# Lecture notes: a nanobody against an NAD(P)H azoreductase

The target is an NAD(P)H azoreductase from Amycolatopsis sp. CA-230715; the binder is a nanobody. Residues are numbered sequentially along each chain shown.

Target sequence: MRPGAFAYNTIRLWGETIRRESVVRSPYGDARIAPMHEADIAAVAVTALLDDGHAGAKYVLTGPESLSQREQVEIIGKATGRTIRFEELTEEQAERDGVPTMPLDYLRSAVGAPAEILPTIAEVTGRPARTFAEWAEDHAGDFR

Starting nanobody: EVQLVESGGGLVQAGGSLRLSCVASGIDFGDGLLAWYRQPPGNERDWVATIIFEFTYYADSVKGRFTVSRDNAKNTLYLQMNSLEPEDTATYYCWDFDDNIWGQGTLVTVSS

The predicted pose of the binder on its target:
Amino acid sequence: MRPGAFAYNTIRLWGETIRRESVVRSPYGDARIAPMHEADIAAVAVTALLDDGHAGAKYVLTGPESLSQREQVEIIGKATGRTIRFEELTEEQAERDGVPTMPLDYLRSAVGAPAEILPTIAEVTGRPARTFAEWAEDHAGDFR
Amino acid sequence: EVQLVESGGGLVQAGGSLRLSCVASGIDFGDGLLAWYRQPPGNERDWVATIIFEFTYYADSVKGRFTVSRDNAKNTLYLQMNSLEPEDTATYYCWDFDDNIWGQGTLVTVSS
């Protein structure tokens, strides 16, 4: 399964309402994912090829932390110096209001258990995967 | 069947420019990781540039001279190569990370 939990997605999903209203509105605030920094994905690509793994290996990658959507919002708030509210929606409210979300069936399935954490980025690159806090600091300007 | 096809290579004088293209068929590139690699004659294949979303990364040897970009509407990855040097002579390959698919390559020769 291709990892779909890029940290960059939070800009697409939440950037506008954070900038304008300091709020995130989403269903499933307790759904957990393991967000990845895009630089780590790029590093895996460079390093994996040098390892002569001609295998056409299809890497399955995760970030290093199981974080709820609420926790991600708190981390963005710290990085930007803003207090950002999380307003929990039902699926029906999100659909009715046209709120951008991760796929609803994915979010629903991600409640109640930690996200899977794989060591792949660290094993391939030889360095710890970047945290979501580090990503948020790198991208704080995208939320201001 | 999924294919990546590079084009735009050729012979160019040092200091010149070329733009390489890589067109996908059978898949859509989307926002996934795409890269350019090159293989100089008689040498190993080296990483040149990567794009994921709008973020770009470059080998030190090409920074400031090469620009990677993509046009998802045309399902095409580009490499703009400026200020070419004889050391840039290589076969250039397009790579799709998610599907682990390579193109057949396009030869760039930079003469003095």

Every structure and every binding outcome below is a computer prediction, not a laboratory measurement.

## Tryptophan in place of Tyr57

Applied to the starting design, which is the first parent, tryptophan in place of Tyr57 is predicted to favor binding. This CDR2 tyrosine packs on the target's Ala39 and Ala42, and its side chain hydrogen-bonds to the backbone of Ala39. Trp57 gives up that bond and packs on Glu38 and Ala42 instead. Elsewhere, the binder's Asn100 gains a hydrogen bond to the backbone of Ala57. The larger aromatic surface may compensate for the lost bond, though the contacts do not settle it. The mutant becomes the parent.

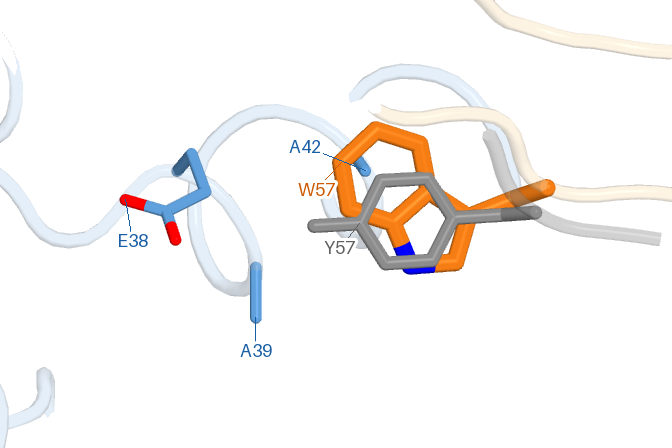
Tryptophan in place of the binder's Tyr57, with target residues Glu38, Ala39 and Ala42; the old side chain is gray, the new one orange and the target's residues blue. In every panel, a dashed line is a polar contact in that particular model; a bond that most other predictions lack is treated as absent in the text.

## Isoleucine in place of Trp57, with tyrosine in place of Asp99

When isoleucine replaces Trp57 and tyrosine replaces Asp99 in the parent, predicted binding to the target is greatly weakened. In the parent, Trp57 lies against Glu38 and Ala42, while Asp99 in CDR3 makes only slight contact with the target's Lys58. The model offers no reliable placement for the double mutant. Isoleucine lacks tryptophan's broad aromatic surface, which may matter, but the two mutations are not separated here. The parent stays.

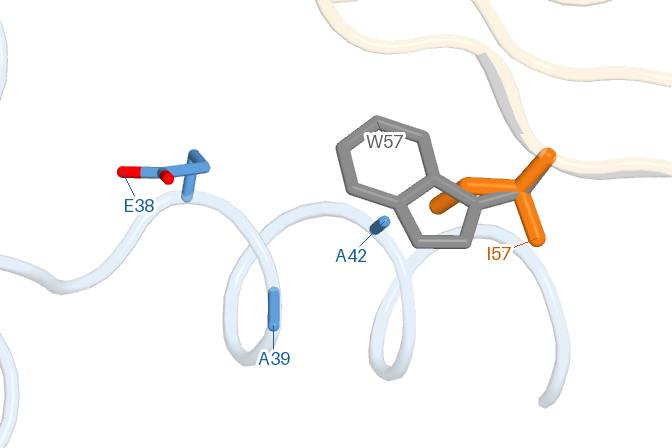
Isoleucine in place of the binder's Trp57, laid onto the earlier design's pose, with target residues Glu38, Ala39 and Ala42.

## Phenylalanine in place of Glu54, with isoleucine in place of Asn100

Following phenylalanine in place of Glu54 and isoleucine in place of Asn100, the target is expected to be bound far worse than by the parent. Glu54, in CDR2, hydrogen-bonds to and packs on the target's Tyr8; Asn100, in CDR3, hydrogen-bonds to the backbone of Ala57. Neither new side chain can form a hydrogen bond, a likely handicap at both places. The mutant's own contacts cannot be read with confidence, and the blame cannot be divided. The parent is kept.

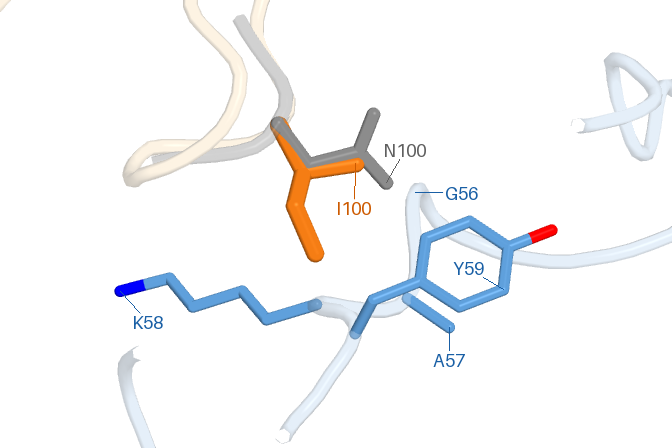
Isoleucine in place of the binder's Asn100, laid onto the earlier design's pose, with target residues Gly56, Ala57, Lys58 and Tyr59.

## Leucine in place of Asn100

With leucine in place of Asn100, the association of this binder with the target is predicted to deteriorate. This is a single mutation, so the loss belongs to position 100. The parent's asparagine side chain hydrogen-bonds to the backbone of Ala57; leucine's hydrocarbon side chain cannot, which probably contributes. Where the leucine would settle is uncertain. The parent remains unchanged.

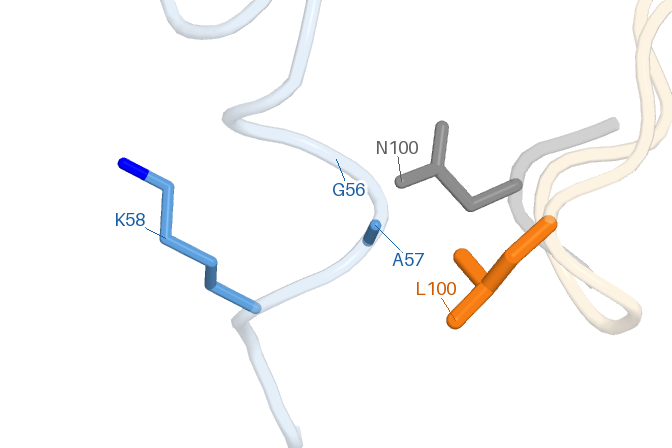
Leucine in place of the binder's Asn100, with target residues Gly56, Ala57 and Lys58.

## Methionine in place of Ile52, with asparagine in place of Phe97

Applied to the parent, methionine in place of Ile52 together with asparagine in place of Phe97 is predicted to disfavor binding. Ile52, in CDR2, packs on the target's Phe6, Ile41 and Ala42. Phe97, in CDR3, packs on Val44, Tyr59 and Leu61. Asparagine is polar and smaller than phenylalanine, so it may suit these mostly apolar neighbors poorly. The pair was tried only together, however, and the mutant's interface is not clearly resolved. The parent is retained.

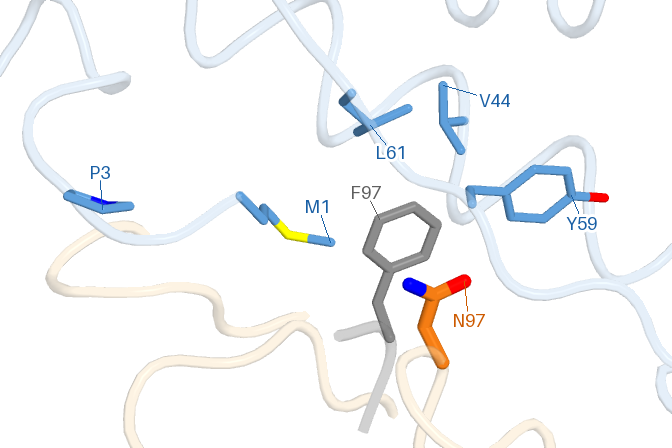
Asparagine in place of the binder's Phe97, with target residues Met1, Pro3, Val44, Tyr59 and Leu61.

## Isoleucine in place of Asp31

When isoleucine replaces Asp31 in the parent, predicted binding to the target is left essentially unchanged. Asp31, in CDR1, forms a salt bridge with the target's Arg12. Ile31 loses it and makes only light contact with Phe6, Asn9 and Arg12. Perhaps the salt bridge contributes little overall, or these light apolar contacts make up for it. With no clear gain, the parent keeps its aspartate.

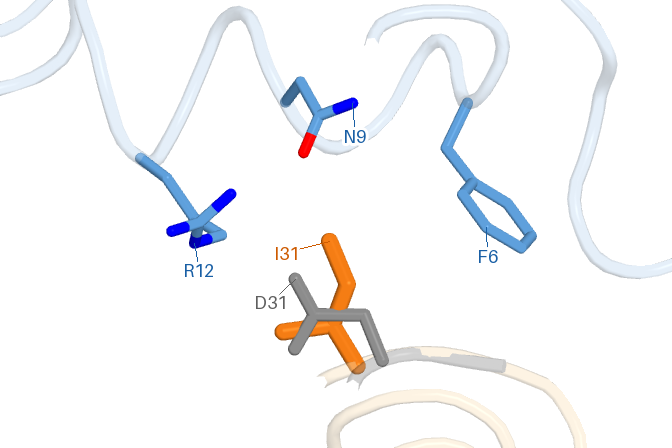
Isoleucine in place of the binder's Asp31, with target residues Phe6, Asn9 and Arg12.

## Aspartate in place of Thr50

Following aspartate in place of Thr50, the target is expected to be bound far worse than by the parent. Thr50, in CDR2, is a small, uncharged residue packed on the target's Ala42. Aspartate is similar in size but brings a negative charge, which an alanine cannot offset; that is the likely difficulty. No dependable arrangement emerges for the mutant. The parent carries on.

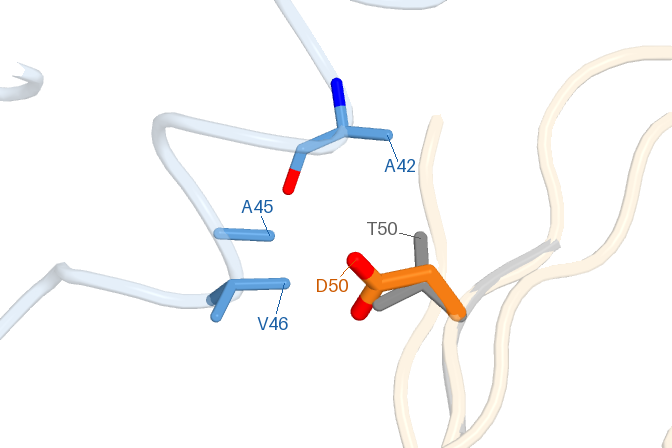
Aspartate in place of the binder's Thr50, laid onto the earlier design's pose, with target residues Ala42, Ala45 and Val46.

## Lysine in place of Ile52

With lysine in place of Ile52, the association of this binder with the target is predicted to deteriorate sharply. The parent's isoleucine packs on Phe6, Ile41 and Ala42, all apolar. Lysine is long and positively charged, and probably pays a price for placing that charge among them. The model cannot say with confidence where it goes. The parent stands.

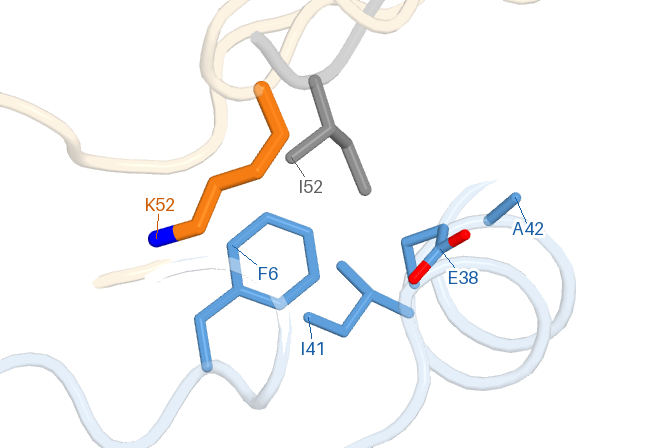
Lysine in place of the binder's Ile52, with target residues Phe6, Glu38, Ile41 and Ala42.

## Leucine in place of Phe55

Applied to the parent, leucine in place of Phe55 is predicted to favor binding. Phe55, in CDR2, packs on the target's Tyr8, Glu38 and His139. Leu55 keeps the first two neighbors and drops His139, while Asn100 loses its hydrogen bond to the backbone of Ala57. A contact count would suggest the opposite outcome. A smaller side chain may simply fit better here, but the contacts do not prove it. This mutant is the new parent, carrying Trp57 and Leu55.

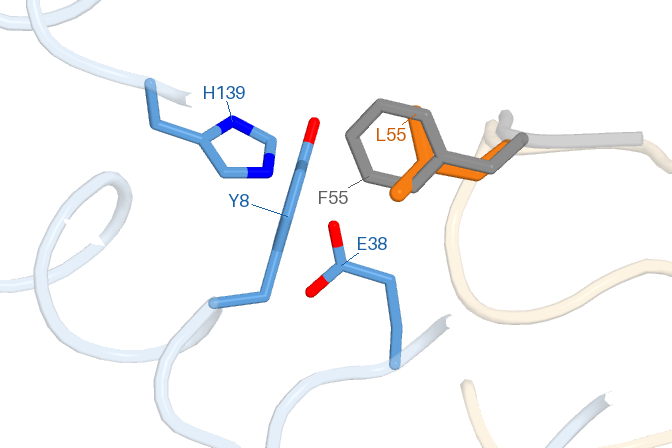
Leucine in place of the binder's Phe55, with target residues Tyr8, Glu38 and His139.

## Leucine in place of Glu54, with methionine in place of Phe97

When leucine replaces Glu54 and methionine replaces Phe97 in the parent, predicted binding to the target is greatly weakened. Glu54 now pairs its negative charge with the target's Arg12 as well as hydrogen-bonding to and packing on Tyr8. Phe97 packs on Met1, Val44, Ala45, Tyr59 and Leu61. Leucine cannot replace the charge, and methionine is not aromatic; either could hurt, and nothing here tells them apart. The mutant's contacts remain unclear. The parent is unchanged.

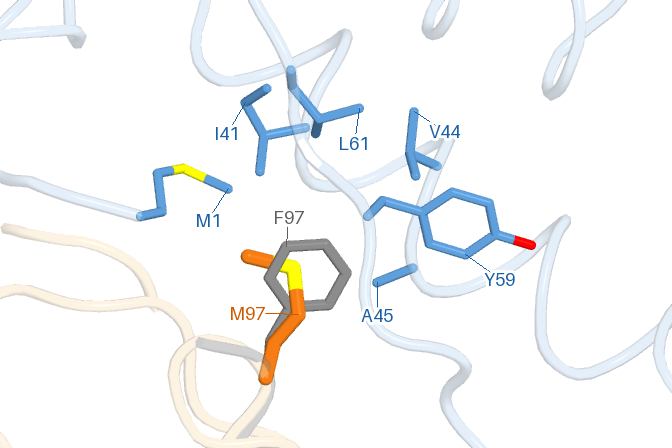
Methionine in place of the binder's Phe97, laid onto the earlier design's pose, with target residues Met1, Ile41, Val44, Ala45, Tyr59 and Leu61.

## Serine in place of Leu55, with isoleucine in place of Trp95

Following serine in place of Leu55 and isoleucine in place of Trp95, the target is expected to be bound better than by the parent. Leu55 packs on Tyr8 and Glu38; Ser55 hydrogen-bonds to Glu38. In CDR3, Trp95 packs on the target's Ala45, whereas Ile95 packs on His54. The whole binder also shifts: Trp47 gains contact with Leu49, while Tyr37 loses its hydrogen bond to the backbone of Ala45. Small, polar serine plausibly suits the charged Glu38, but the gain belongs to the pair. The double mutant becomes the parent.

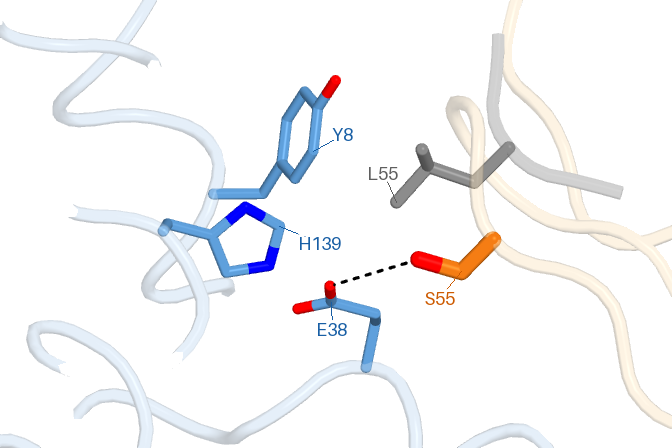
Serine in place of the binder's Leu55, with target residues Tyr8, Glu38 and His139.

## Arginine in place of Phe53

With arginine in place of Phe53, the association of this binder with the target is predicted to deteriorate sharply. Phe53, in CDR2, packs on Phe6, Tyr8, Arg12 and Glu38. Arginine gives up the aromatic ring and adds a positive charge close to the target's own Arg12, so repulsion is a plausible cause. Its actual position is not predicted reliably. The parent holds.

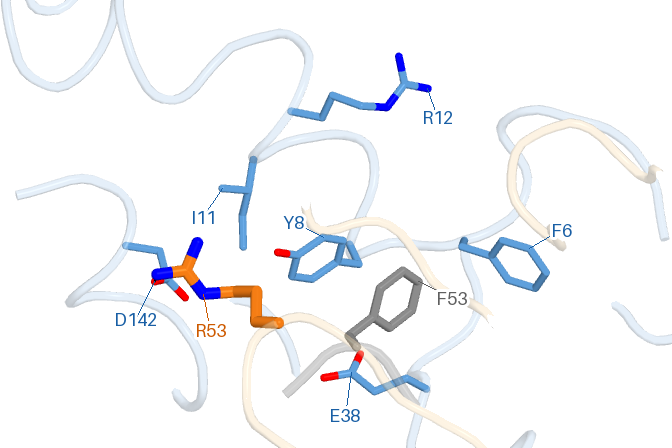
Arginine in place of the binder's Phe53, with target residues Phe6, Tyr8, Ile11, Arg12, Glu38 and Asp142.

## Tyrosine in place of Phe97

Applied to the parent, tyrosine in place of Phe97 is predicted to disfavor binding strongly. In the shifted pose, Phe97 packs on the target's Ala45 and Leu49. Tyrosine keeps the ring but adds a polar hydroxyl, which may be unwelcome beside these apolar residues. No trustworthy pose shows where that hydroxyl would lie. The parent keeps Phe97.

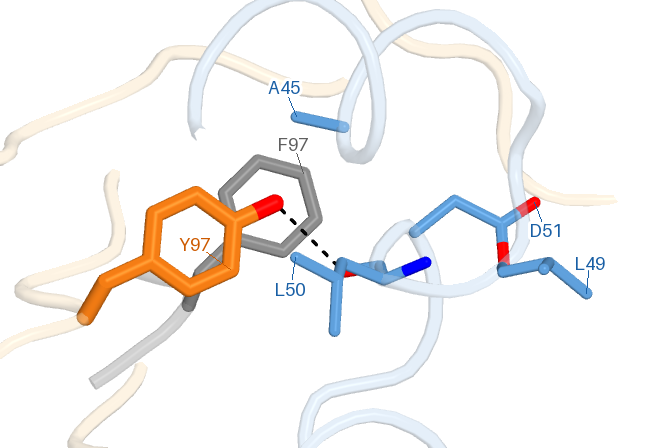
Tyrosine in place of the binder's Phe97, with target residues Ala45, Leu49, Leu50 and Asp51.

## Tyrosine in place of Trp57

When tyrosine replaces Trp57 in the parent, predicted binding to the target is improved. Trp57 packs on Glu38, Ala39 and Ala42. Tyr57 keeps both alanines and adds a side-chain hydrogen bond to the backbone of Ala39; Ser55 now also packs on Glu38. Some contacts with Arg12 and His54 disappear. This reverses the earlier preference for tryptophan, perhaps because the surrounding residues and the pose have since changed. The mutant becomes the parent.

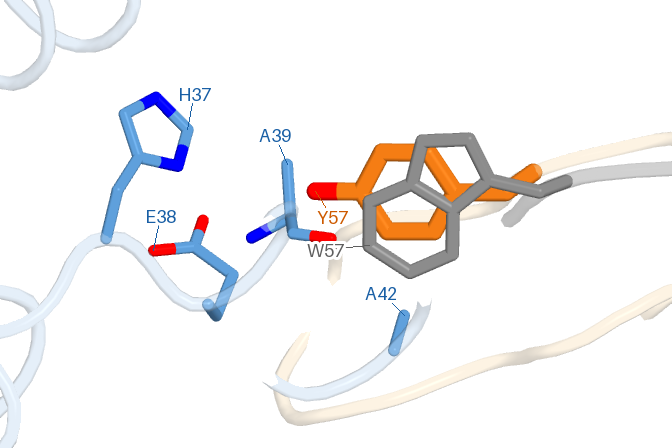
Tyrosine in place of the binder's Trp57, with target residues His37, Glu38, Ala39 and Ala42.

## Histidine in place of Phe53, with tyrosine in place of Phe97

Following histidine in place of Phe53 and tyrosine in place of Phe97, the target is expected to be bound far worse than by the parent. Phe53 packs on Phe6, Tyr8 and Glu38, and Phe97 on Ala45 and Leu49. Tyrosine at 97 was strongly unfavorable alone in the previous parent, so it may account for much of this loss; histidine's share is unknown. The mutant's interface is again unresolved. The parent stays.

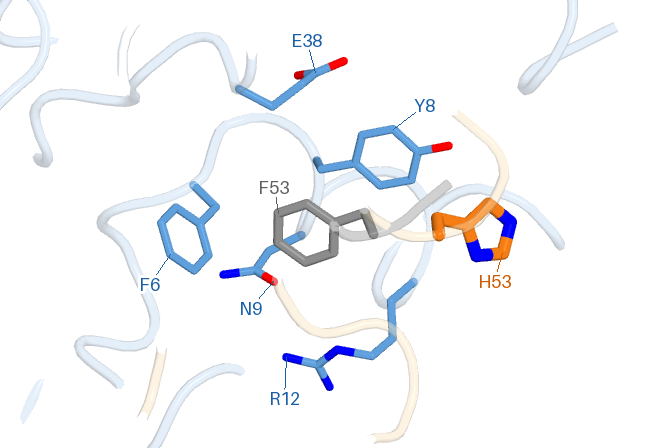
Histidine in place of the binder's Phe53, with target residues Phe6, Tyr8, Asn9, Arg12 and Glu38.

## The overall best

The best design is the parent carrying Tyr57, Ser55 and Ile95. It differs from the start only at positions 55 and 95, and is predicted to bind far better.

Final nanobody: EVQLVESGGGLVQAGGSLRLSCVASGIDFGDGLLAWYRQPPGNERDWVATIIFESTYYADSVKGRFTVSRDNAKNTLYLQMNSLEPEDTATYYCIDFDDNIWGQGTLVTVSS

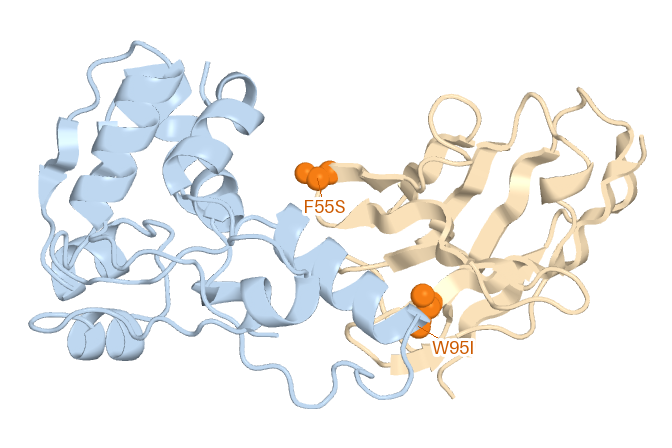
The whole final complex, with the target pale blue, the binder pale orange and the side chains that differ from the start shown as orange spheres.

## What this target wants from a binder

The predictions favor a binder that covers the target's apolar helical surface, around Ala42, Ala45, Val46 and Leu49, and meets the polar residues at its edges.

Phe97 serves the apolar part: tyrosine is strongly disfavored there, and asparagine and methionine appear only in losing pairs. Thr50 should stay uncharged, since aspartate fails badly. Ile52 should stay apolar: lysine is strongly disfavored, while methionine is unresolved. Phe53 favors an aromatic ring over arginine; histidine remains untested alone.

Position 57 favors a large aromatic residue, with tyrosine preferred in the final setting and tryptophan in the original one. Position 55 favors a smaller side chain than phenylalanine. Leucine helps alone; serine helps further alongside Ile95, whose own effect is unknown.

At the edges, keeping Glu54 near Tyr8 and Arg12 is prudent, though its replacements were never isolated. Asp31 forms a salt bridge with Arg12 but tolerated isoleucine in an earlier parent. Asn100 disfavored leucine early on, yet its hydrogen bond is absent from the final interface, so its present importance is open. Framework residues contribute too: Arg45 forms a salt bridge with the target's Asp52, while Tyr37 and Trp47 pack on Leu49 and Val46. None of the three was varied.

Above all, avoid placing charge against the apolar helices, and retest a position once its surroundings change.